# Side-chain swaps in a minibinder against a Xanthomonadales protein

A methionine on a loop, with its long, flexible, nonpolar side chain, was the most distinctive residue of this binding site. The target was the carboxypeptidase regulatory-like domain-containing protein of a Xanthomonadales bacterium, or possibly one domain of it.

Target sequence: MSDPVTGAIRGSVTDTQGEDLPGVTVTLKGLSNSQPTKVVVSDAEGQFRFLGLPPGQYEVIAQMAGFSPFDDRDVYVRIDQTTQVRVVLSPNHME

Starting minibinder, 75 residues: SLYLSYKEGMKAFAAVMEKFPDGISEKAAKVKQKILKAAQEGRITKREFVELAKEAFSDEMVKEFKKVFGLDDEQ

The predicted pose of the binder on its target:
Amino acid sequence: MSDPVTGAIRGSVTDTQGEDLPGVTVTLKGLSNSQPTKVVVSDAEGQFRFLGLPPGQYEVIAQMAGFSPFDDRDVYVRIDQTTQVRVVLSPNHME
Amino acid sequence: SLYLSYKEGMKAFAAVMEKFPDGISEKAAKVKQKILKAAQEGRITKREFVELAKEAFSDEMVKEFKKVFGLDDEQ
């Protein structure tokens, strides 16, 4: 049974054409709490998630070779809620 | 041939990492970036991918990469 004192982040990673990007490194850092850095990889549909998170402010960084990094420091997690993060990555060589 | 395309590399990481929801170390993330850069440049085989992954990925994860690439057999 889930514990209602935590929340979650889930999200999607696409390129600028809207195509799902599998295999993207997504890093989560707690900014307002003691949450250790977590690193996951986007799945075959470009989806990622972080479960069991204490409430607070977080930074989400998405990185993939060949793309400019994404960095959002205004991600807030609340008890019993799933915060959605939409990541769009631009290819480096298409500047 | 056993050469790895950039797209094959991305799909392999996605497929394997779905089985490990706790994620990877920051060192493994750096090795992943190195592997995919080499694949983008056409400079890495599937076997070389696995050898580099051993530097930072767990034995269980490396076993899964071998399965994805069909390297449970010889060669």

Nothing was measured at the bench; all structures and effects on binding were predictions. A script chose the swaps, and each mutant was built from and compared with the best design so far, called the baseline.

1. Glu18 to Arg was paired with Pro21 to His. Glu18, on helix 1, lay against the like-charged target Asp43, and Pro21, in a loop, grazed target Val40. Introducing the pair gave a large decline in predicted binding. The mutant could not be placed reliably on the target, so no contacts explained why removing an apparent repulsion had not helped.

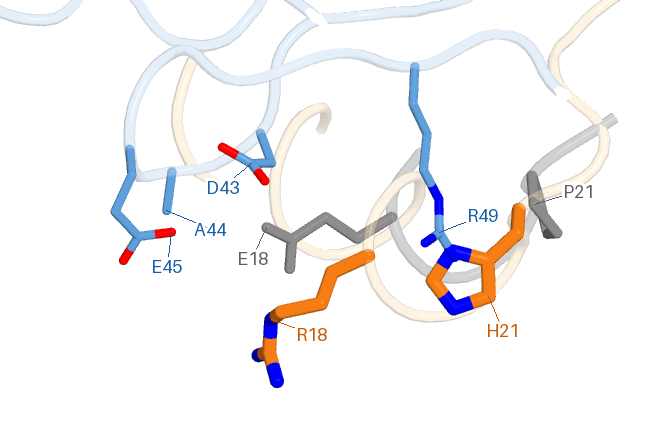
Glu18 to Arg and Pro21 to His, with old side chains gray, new ones orange, and target Asp43, Ala44, Glu45 and Arg49 blue. Each close-up shows one of several predicted models, with close polar atoms joined by dashes; the text goes by what most predictions agree on, which may be fewer bonds.

2. Tyr6 to Gln and Lys11 to Arg both altered helix 1. Tyr6 rested on target Met64 and Ala65 and hydrogen-bonded to the latter's backbone; Lys11 had no lasting contact. With these swaps, the design ended up a much stronger predicted binder and became the baseline. Gln6 kept the hydrogen bond, and Arg11 brushed target Pro22. A slimmer polar side chain may have fitted the target loop better, although neither swap was tested alone.

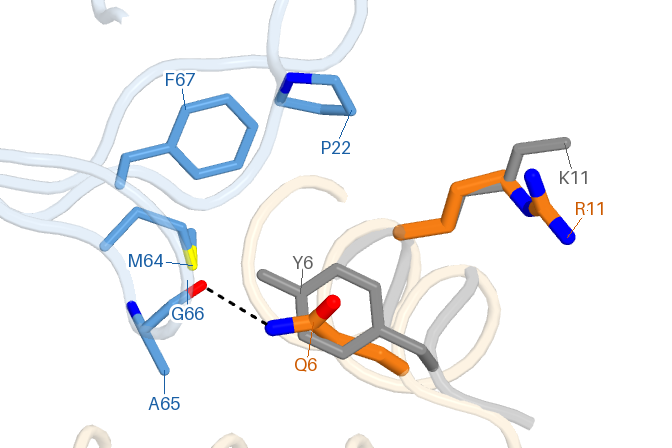
Tyr6 to Gln and Lys11 to Arg, with target Pro22 and Met64 to Phe67.

3. Met10 to Arg on helix 1 came with Lys32 to Tyr, Leu36 to Met and Gln40 to Leu on helix 2. Met10 touched target Pro22 and Met64, while Lys32 hydrogen-bonded to target Gly23 and Thr25 and lay on target Val41. Leu36 met target Met64, and Gln40 skimmed target Ala65 and Gly66. The prediction for the set was a probable improvement, and all four were carried forward. Tyr32 kept the bond to the target's Gly23 backbone and packed against its Gly23, Thr25 and Met64. Arg10 and Met36 also touched that methionine, Leu40 stayed peripheral, and binder Phe13 gained contact with target Val41. Enclosing the methionine with an aromatic ring and flexible chains plausibly helped, but no single swap could be credited.

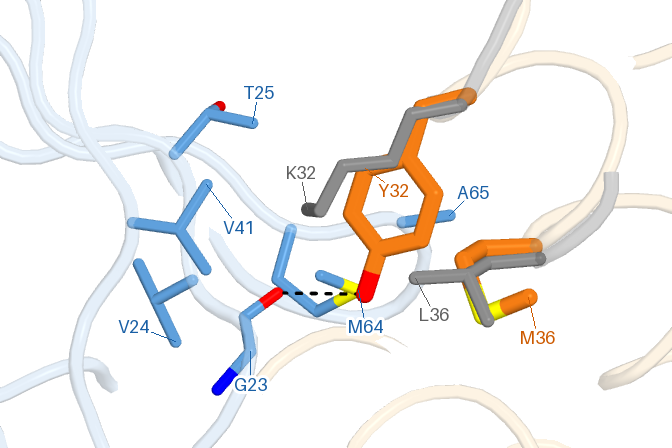
Lys32 to Tyr and Leu36 to Met, with target Gly23, Thr25, Val41 and Met64.

4. Arg10 to Tyr and Leu40 to Gln replaced one residue lying on target Met64 and another grazing target Ala65 and Gly66. Compared with the baseline, this mutant was by far the weaker binder in the model. Tyr10 touched target Gly23 and Met64 and bonded to the target's Ala65 backbone, while Gln40 remained marginal. However, binder Tyr32 and Met36 both lost target Met64, suggesting that the new ring had displaced them.

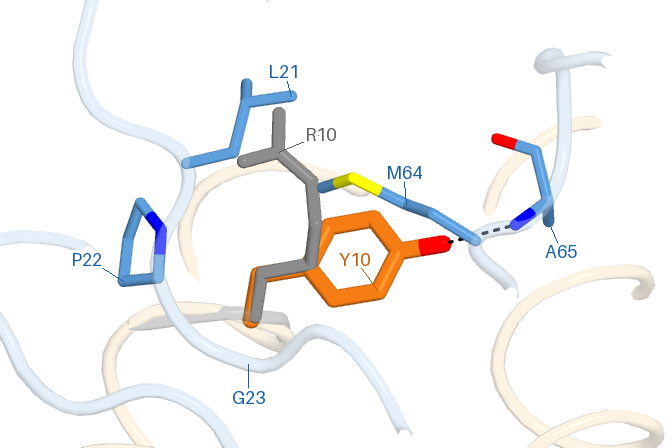
Arg10 to Tyr, with target Pro22, Gly23, Met64 and Ala65.

5. Gln6 to Leu, Met17 to Leu, Met36 to Gln and Met61 to Ala were made together. Gln6 bonded to target Ala65 and, like Met36, touched target Met64; Met17 lay on target Val41, and Met61, on helix 4, had no steady partner. The computed effect was strongly unfavorable for binding. Leu6 touched target Ala65 without the bond, Leu17 kept its contact, and Ala61 made none. Gln36 bonded to the target backbone at Gly23 and Ala65, but binder positions 6, 32 and 36 all left target Met64. The new hydrogen bonds probably could not repay that lost packing.

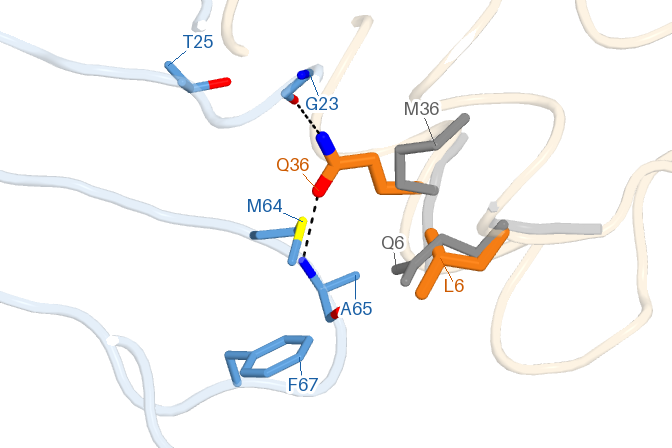
Met36 to Gln and Gln6 to Leu, with target Gly23, Met64 and Ala65.

6. Ile24 to Met changed a loop residue that lay against target Val39 and shared a backbone-to-backbone hydrogen bond with it. Introducing methionine gave no appreciable shift in predicted binding, and the baseline stood. Met24 kept both interactions, presumably because the bond used only main-chain atoms and either nonpolar side chain could cover the valine.

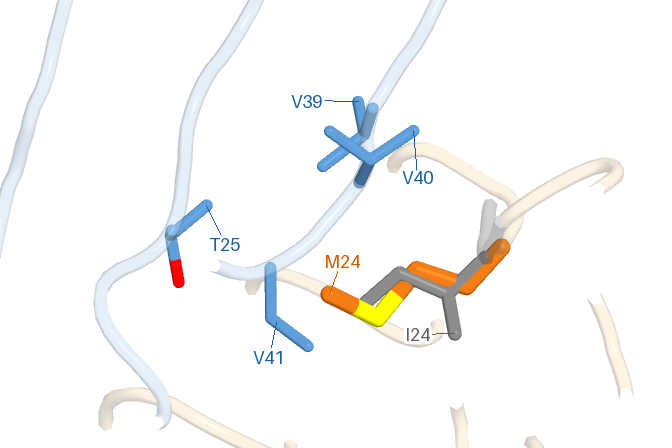
Ile24 to Met, with target Thr25, Val39, Val40 and Val41.

7. Glu26 to Leu altered a helix 2 residue resting on target Thr37. With leucine swapped in, the design ended up binding much like the baseline in the model, and was not kept. Leu26 touched the same threonine, suggesting that this contact did not depend on charge.

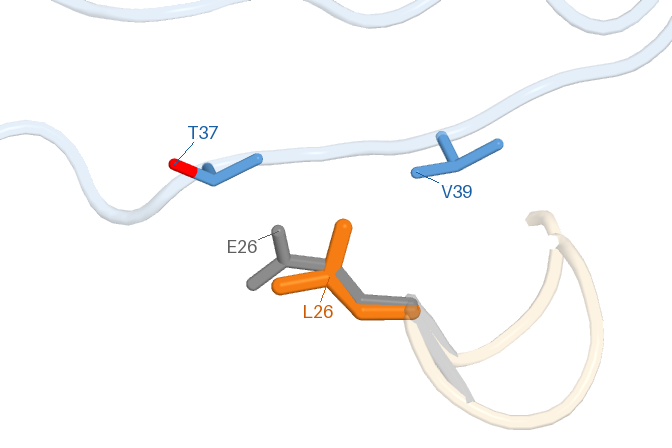
Glu26 to Leu, with target Thr37 and Val39.

8. Phe13 to Tyr added a hydroxyl to a helix 1 ring lying on target Val41. The prediction was a probable impairment. Tyr13 kept that contact and reached target Gly23, while binder Tyr32 lost target Thr25. The hydroxyl may have crowded a tight space or been buried without a partner.

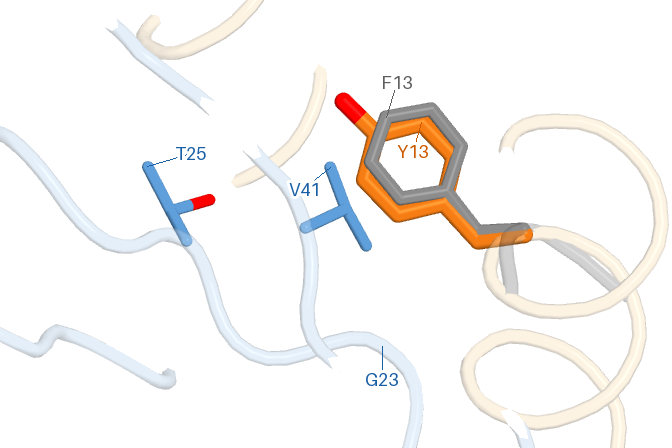
Phe13 to Tyr, with target Gly23, Thr25 and Val41.

9. Gln6 to Ser shortened the side chain that touched target Met64 and bonded to target Ala65. The mutant was predicted to be neither stronger nor weaker than the baseline, which was retained. Ser6 made no lasting contact, and binder Met36 slipped off target Met64. The contacts did not explain why these losses were tolerated.

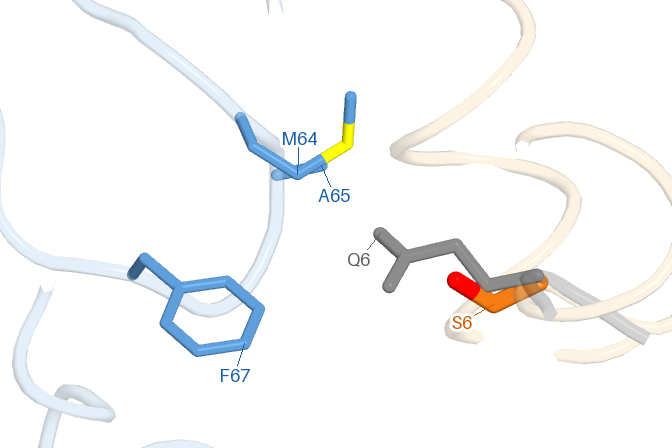
Gln6 to Ser, with target Met64, Ala65 and Phe67.

10. Arg11 to Tyr, Glu18 to Arg, Ile24 to Leu and Ala29 to Val were combined. Arg11 brushed target Pro22, Glu18 skimmed target Asp43 and Ala44, and both Ile24 and Ala29, on helix 2, met target Val39. The modelled effect on binding was very unfavorable. Arg18 formed a salt bridge with target Glu45, but Tyr11 and Leu24 held no steady contact, and Val29 only grazed target Thr25 and Val41. The backbone bond to target Val39 vanished, as did the packing of binder Met17 and Glu26. Loosening along this target strand likely outweighed the salt bridge.

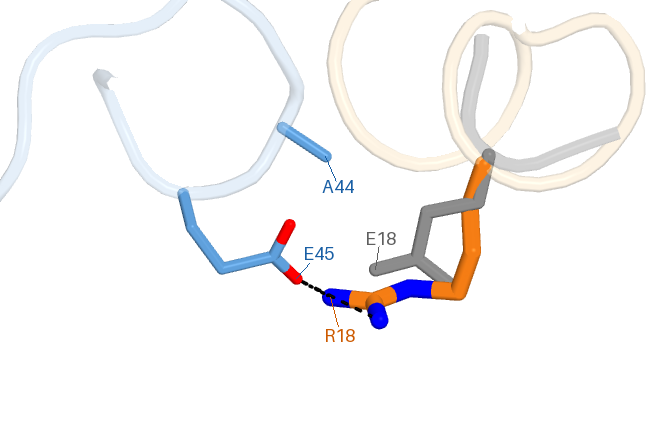
Glu18 to Arg, with target Ala44 and Glu45 and the old binder laid onto the new pose.

11. Phe13 to Ala removed the ring that rested on target Val41. Introducing alanine gave an improvement in predicted binding, and this mutant became the baseline. Ala13 scarcely reached the valine, but binder Arg10 now packed against target Gly23. Since the larger tyrosine had fared worse, relief of crowding was a reasonable inference. Binder Tyr32 lost target Thr25 in both mutants, so that contact could not explain the difference.

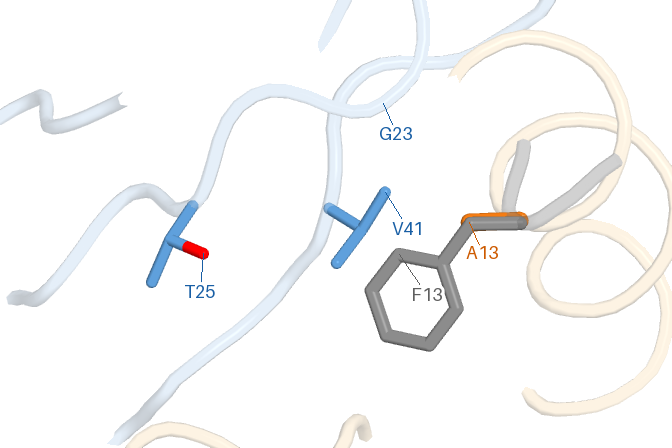
Phe13 to Ala, with target Gly23, Thr25 and Val41.

12. Ala14 to Lys, Met17 to Gln, Glu26 to Thr and Ala29 to Pro spanned helices 1 and 2. Ala14 sat against target Pro22 and Asp43, Met17 against target Val41 and Glu26 against target Thr37; Ala29 skimmed target Thr25 and Val39. With these swaps, the design ended up a far weaker predicted binder. No dependable complex emerged. Crowding at position 14, added polarity at 17 and a proline within a helix were all possible causes.

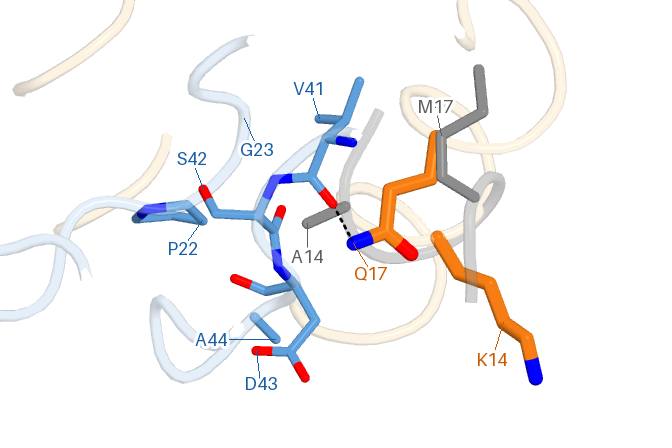
Met17 to Gln and Ala14 to Lys, with target Pro22, Val41 and Asp43.

13. Gln6 to Lys placed a positive charge where glutamine touched target Met64 and bonded to target Ala65. The prediction was a probable impairment, and a large one. Lys6 found no steady partner, and binder Arg10 lost target Gly23. Serine had given up the same position 6 contacts harmlessly in the previous baseline, so the fault perhaps lay in adding charge one helical turn from Arg10.

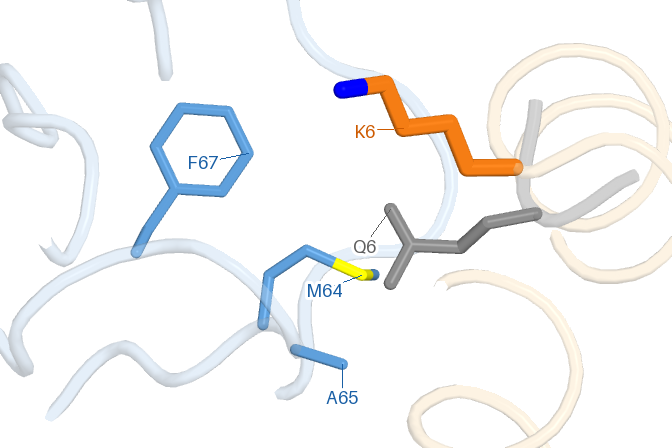
Gln6 to Lys, with target Met64, Ala65 and Phe67.

14. Tyr32 to Arg replaced the residue that lay on target Gly23 and Met64 and bonded to the glycine's backbone. Against the baseline, this mutant was much the weaker predicted binder. Its placement was too uncertain to yield contacts. Because lysine had occupied this position in earlier designs, loss of the flat ring seemed a likelier cause than positive charge alone.

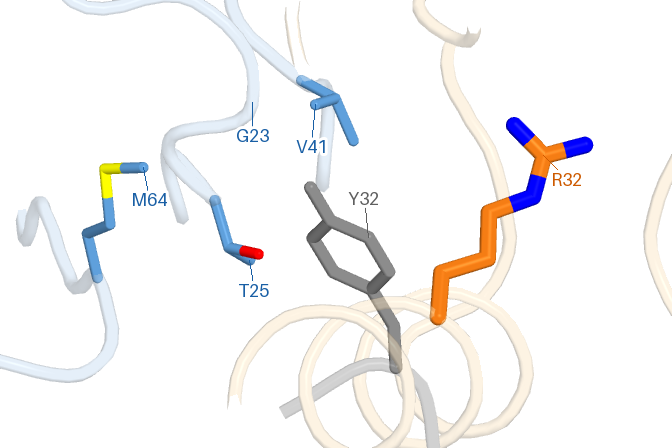
Tyr32 to Arg, with target Gly23, Thr25, Val41 and Met64.

15. Tyr32 to Phe and Met36 to Ile changed two neighbors of target Met64, the first also bonded to target Gly23. The computed effect was highly unfavorable for binding. No trustworthy pose was found. Phenylalanine lacked the hydroxyl for that bond, and branched isoleucine was less adaptable than methionine; either change might have contributed.

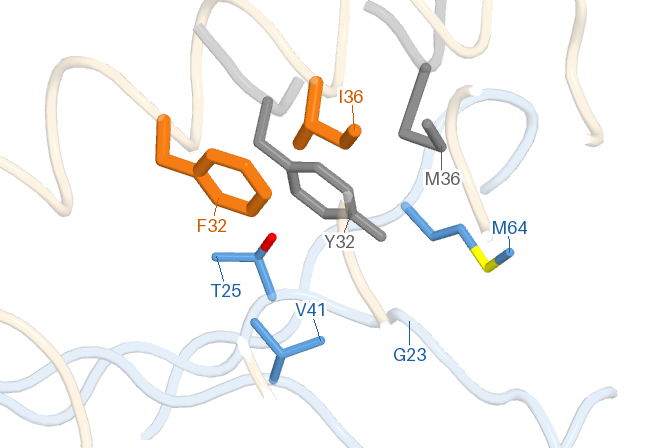
Tyr32 to Phe and Met36 to Ile, with target Gly23, Thr25, Val41 and Met64.

16. Gln6 to Leu was paired with Met36 to Ile. Both old residues touched target Met64, and Gln6 bonded to target Ala65. Introducing the pair gave a decline in predicted binding. Leu6 made no lasting contact; Ile36 still reached target Met64, but binder Tyr32 no longer did, which may explain the decline. The drop was milder than in mutant 15, which shared Ile36, hinting that the Tyr32 hydroxyl mattered.

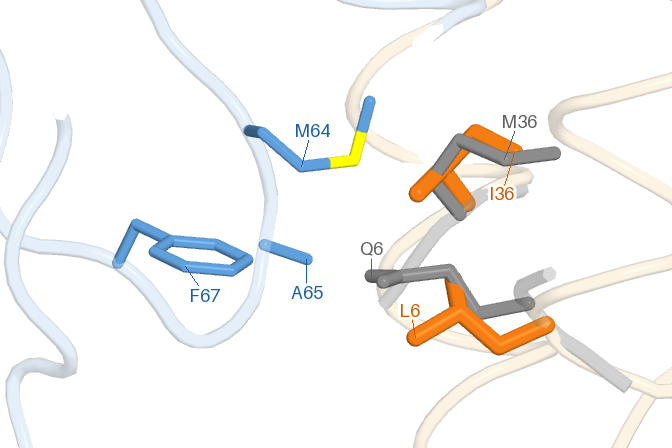
Gln6 to Leu and Met36 to Ile, with target Met64, Ala65 and Phe67.

17. Ala14 to Phe came with Ile24 to Gly. Ala14 sat against target Pro22 and Asp43, and Ile24 held target Val39 by backbone and side chain. With both swapped, the design ended up a much weaker binder in the model. It could not be positioned with confidence. The ring may have been too large, or glycine may have left the loop too mobile and the valine uncovered.

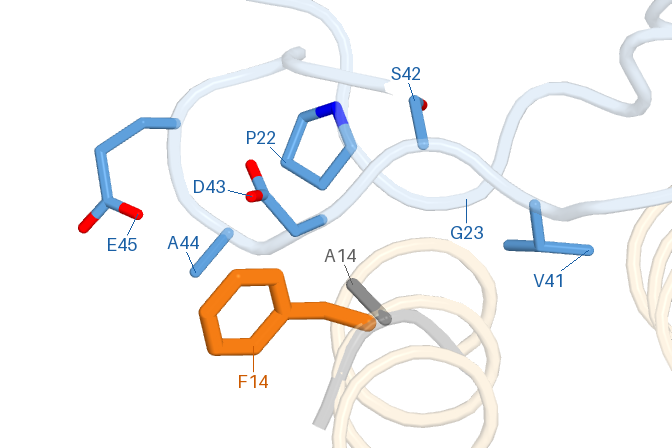
Ala14 to Phe, laid onto the earlier design's pose, with target Pro22, Val41 and Asp43.

The best design overall was mutant 11: SLYLSQKEGRRAAAAVMEKFPDGISEKAAKVYQKIMKAALEGRITKREFVELAKEAFSDEMVKEFKKVFGLDDEQ

It carried Tyr6 to Gln, Met10 to Arg, Lys11 to Arg, Phe13 to Ala, Lys32 to Tyr, Leu36 to Met and Gln40 to Leu. Its predicted binding was far better than that of the starting design, and its interface was modelled with confidence.

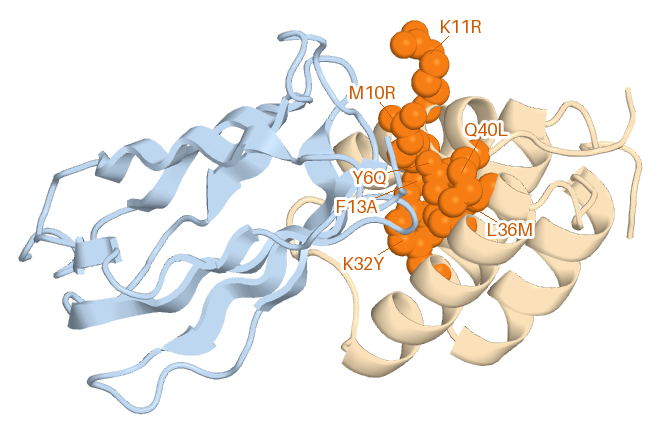
The final complex, with the target pale blue, the binder pale orange, and side chains that differ from the start as orange spheres.

The predictions favored a binder that surrounded target Met64 while hydrogen-bonding to the nearby backbone. Binder Gln6, Arg10 and Tyr32 did both, bonding to target Ala65, Pro22 and Gly23 respectively, and flexible Met36 added packing. Binder Leu40 rested on target Ala65, and Gln33, never varied, bonded to target Thr25 and Gln63. Along the target's Val39 to Asp43 strand, the favored binder had small residues at 13 and 14, nonpolar Met17, and isoleucine or methionine at 24 with its backbone bond intact. Serine at 6 and leucine at 26 were tolerated.

The predictions disfavored lysine at binder position 6, tyrosine at 13 and arginine at 32. Bulk at 14, tyrosine at 10, phenylalanine at 32 and replacements for Met36 were also suspect, though tried only in combination. New hydrogen bonds or a salt bridge did not improve predicted binding when they came with lost packing on target Met64 or Val39.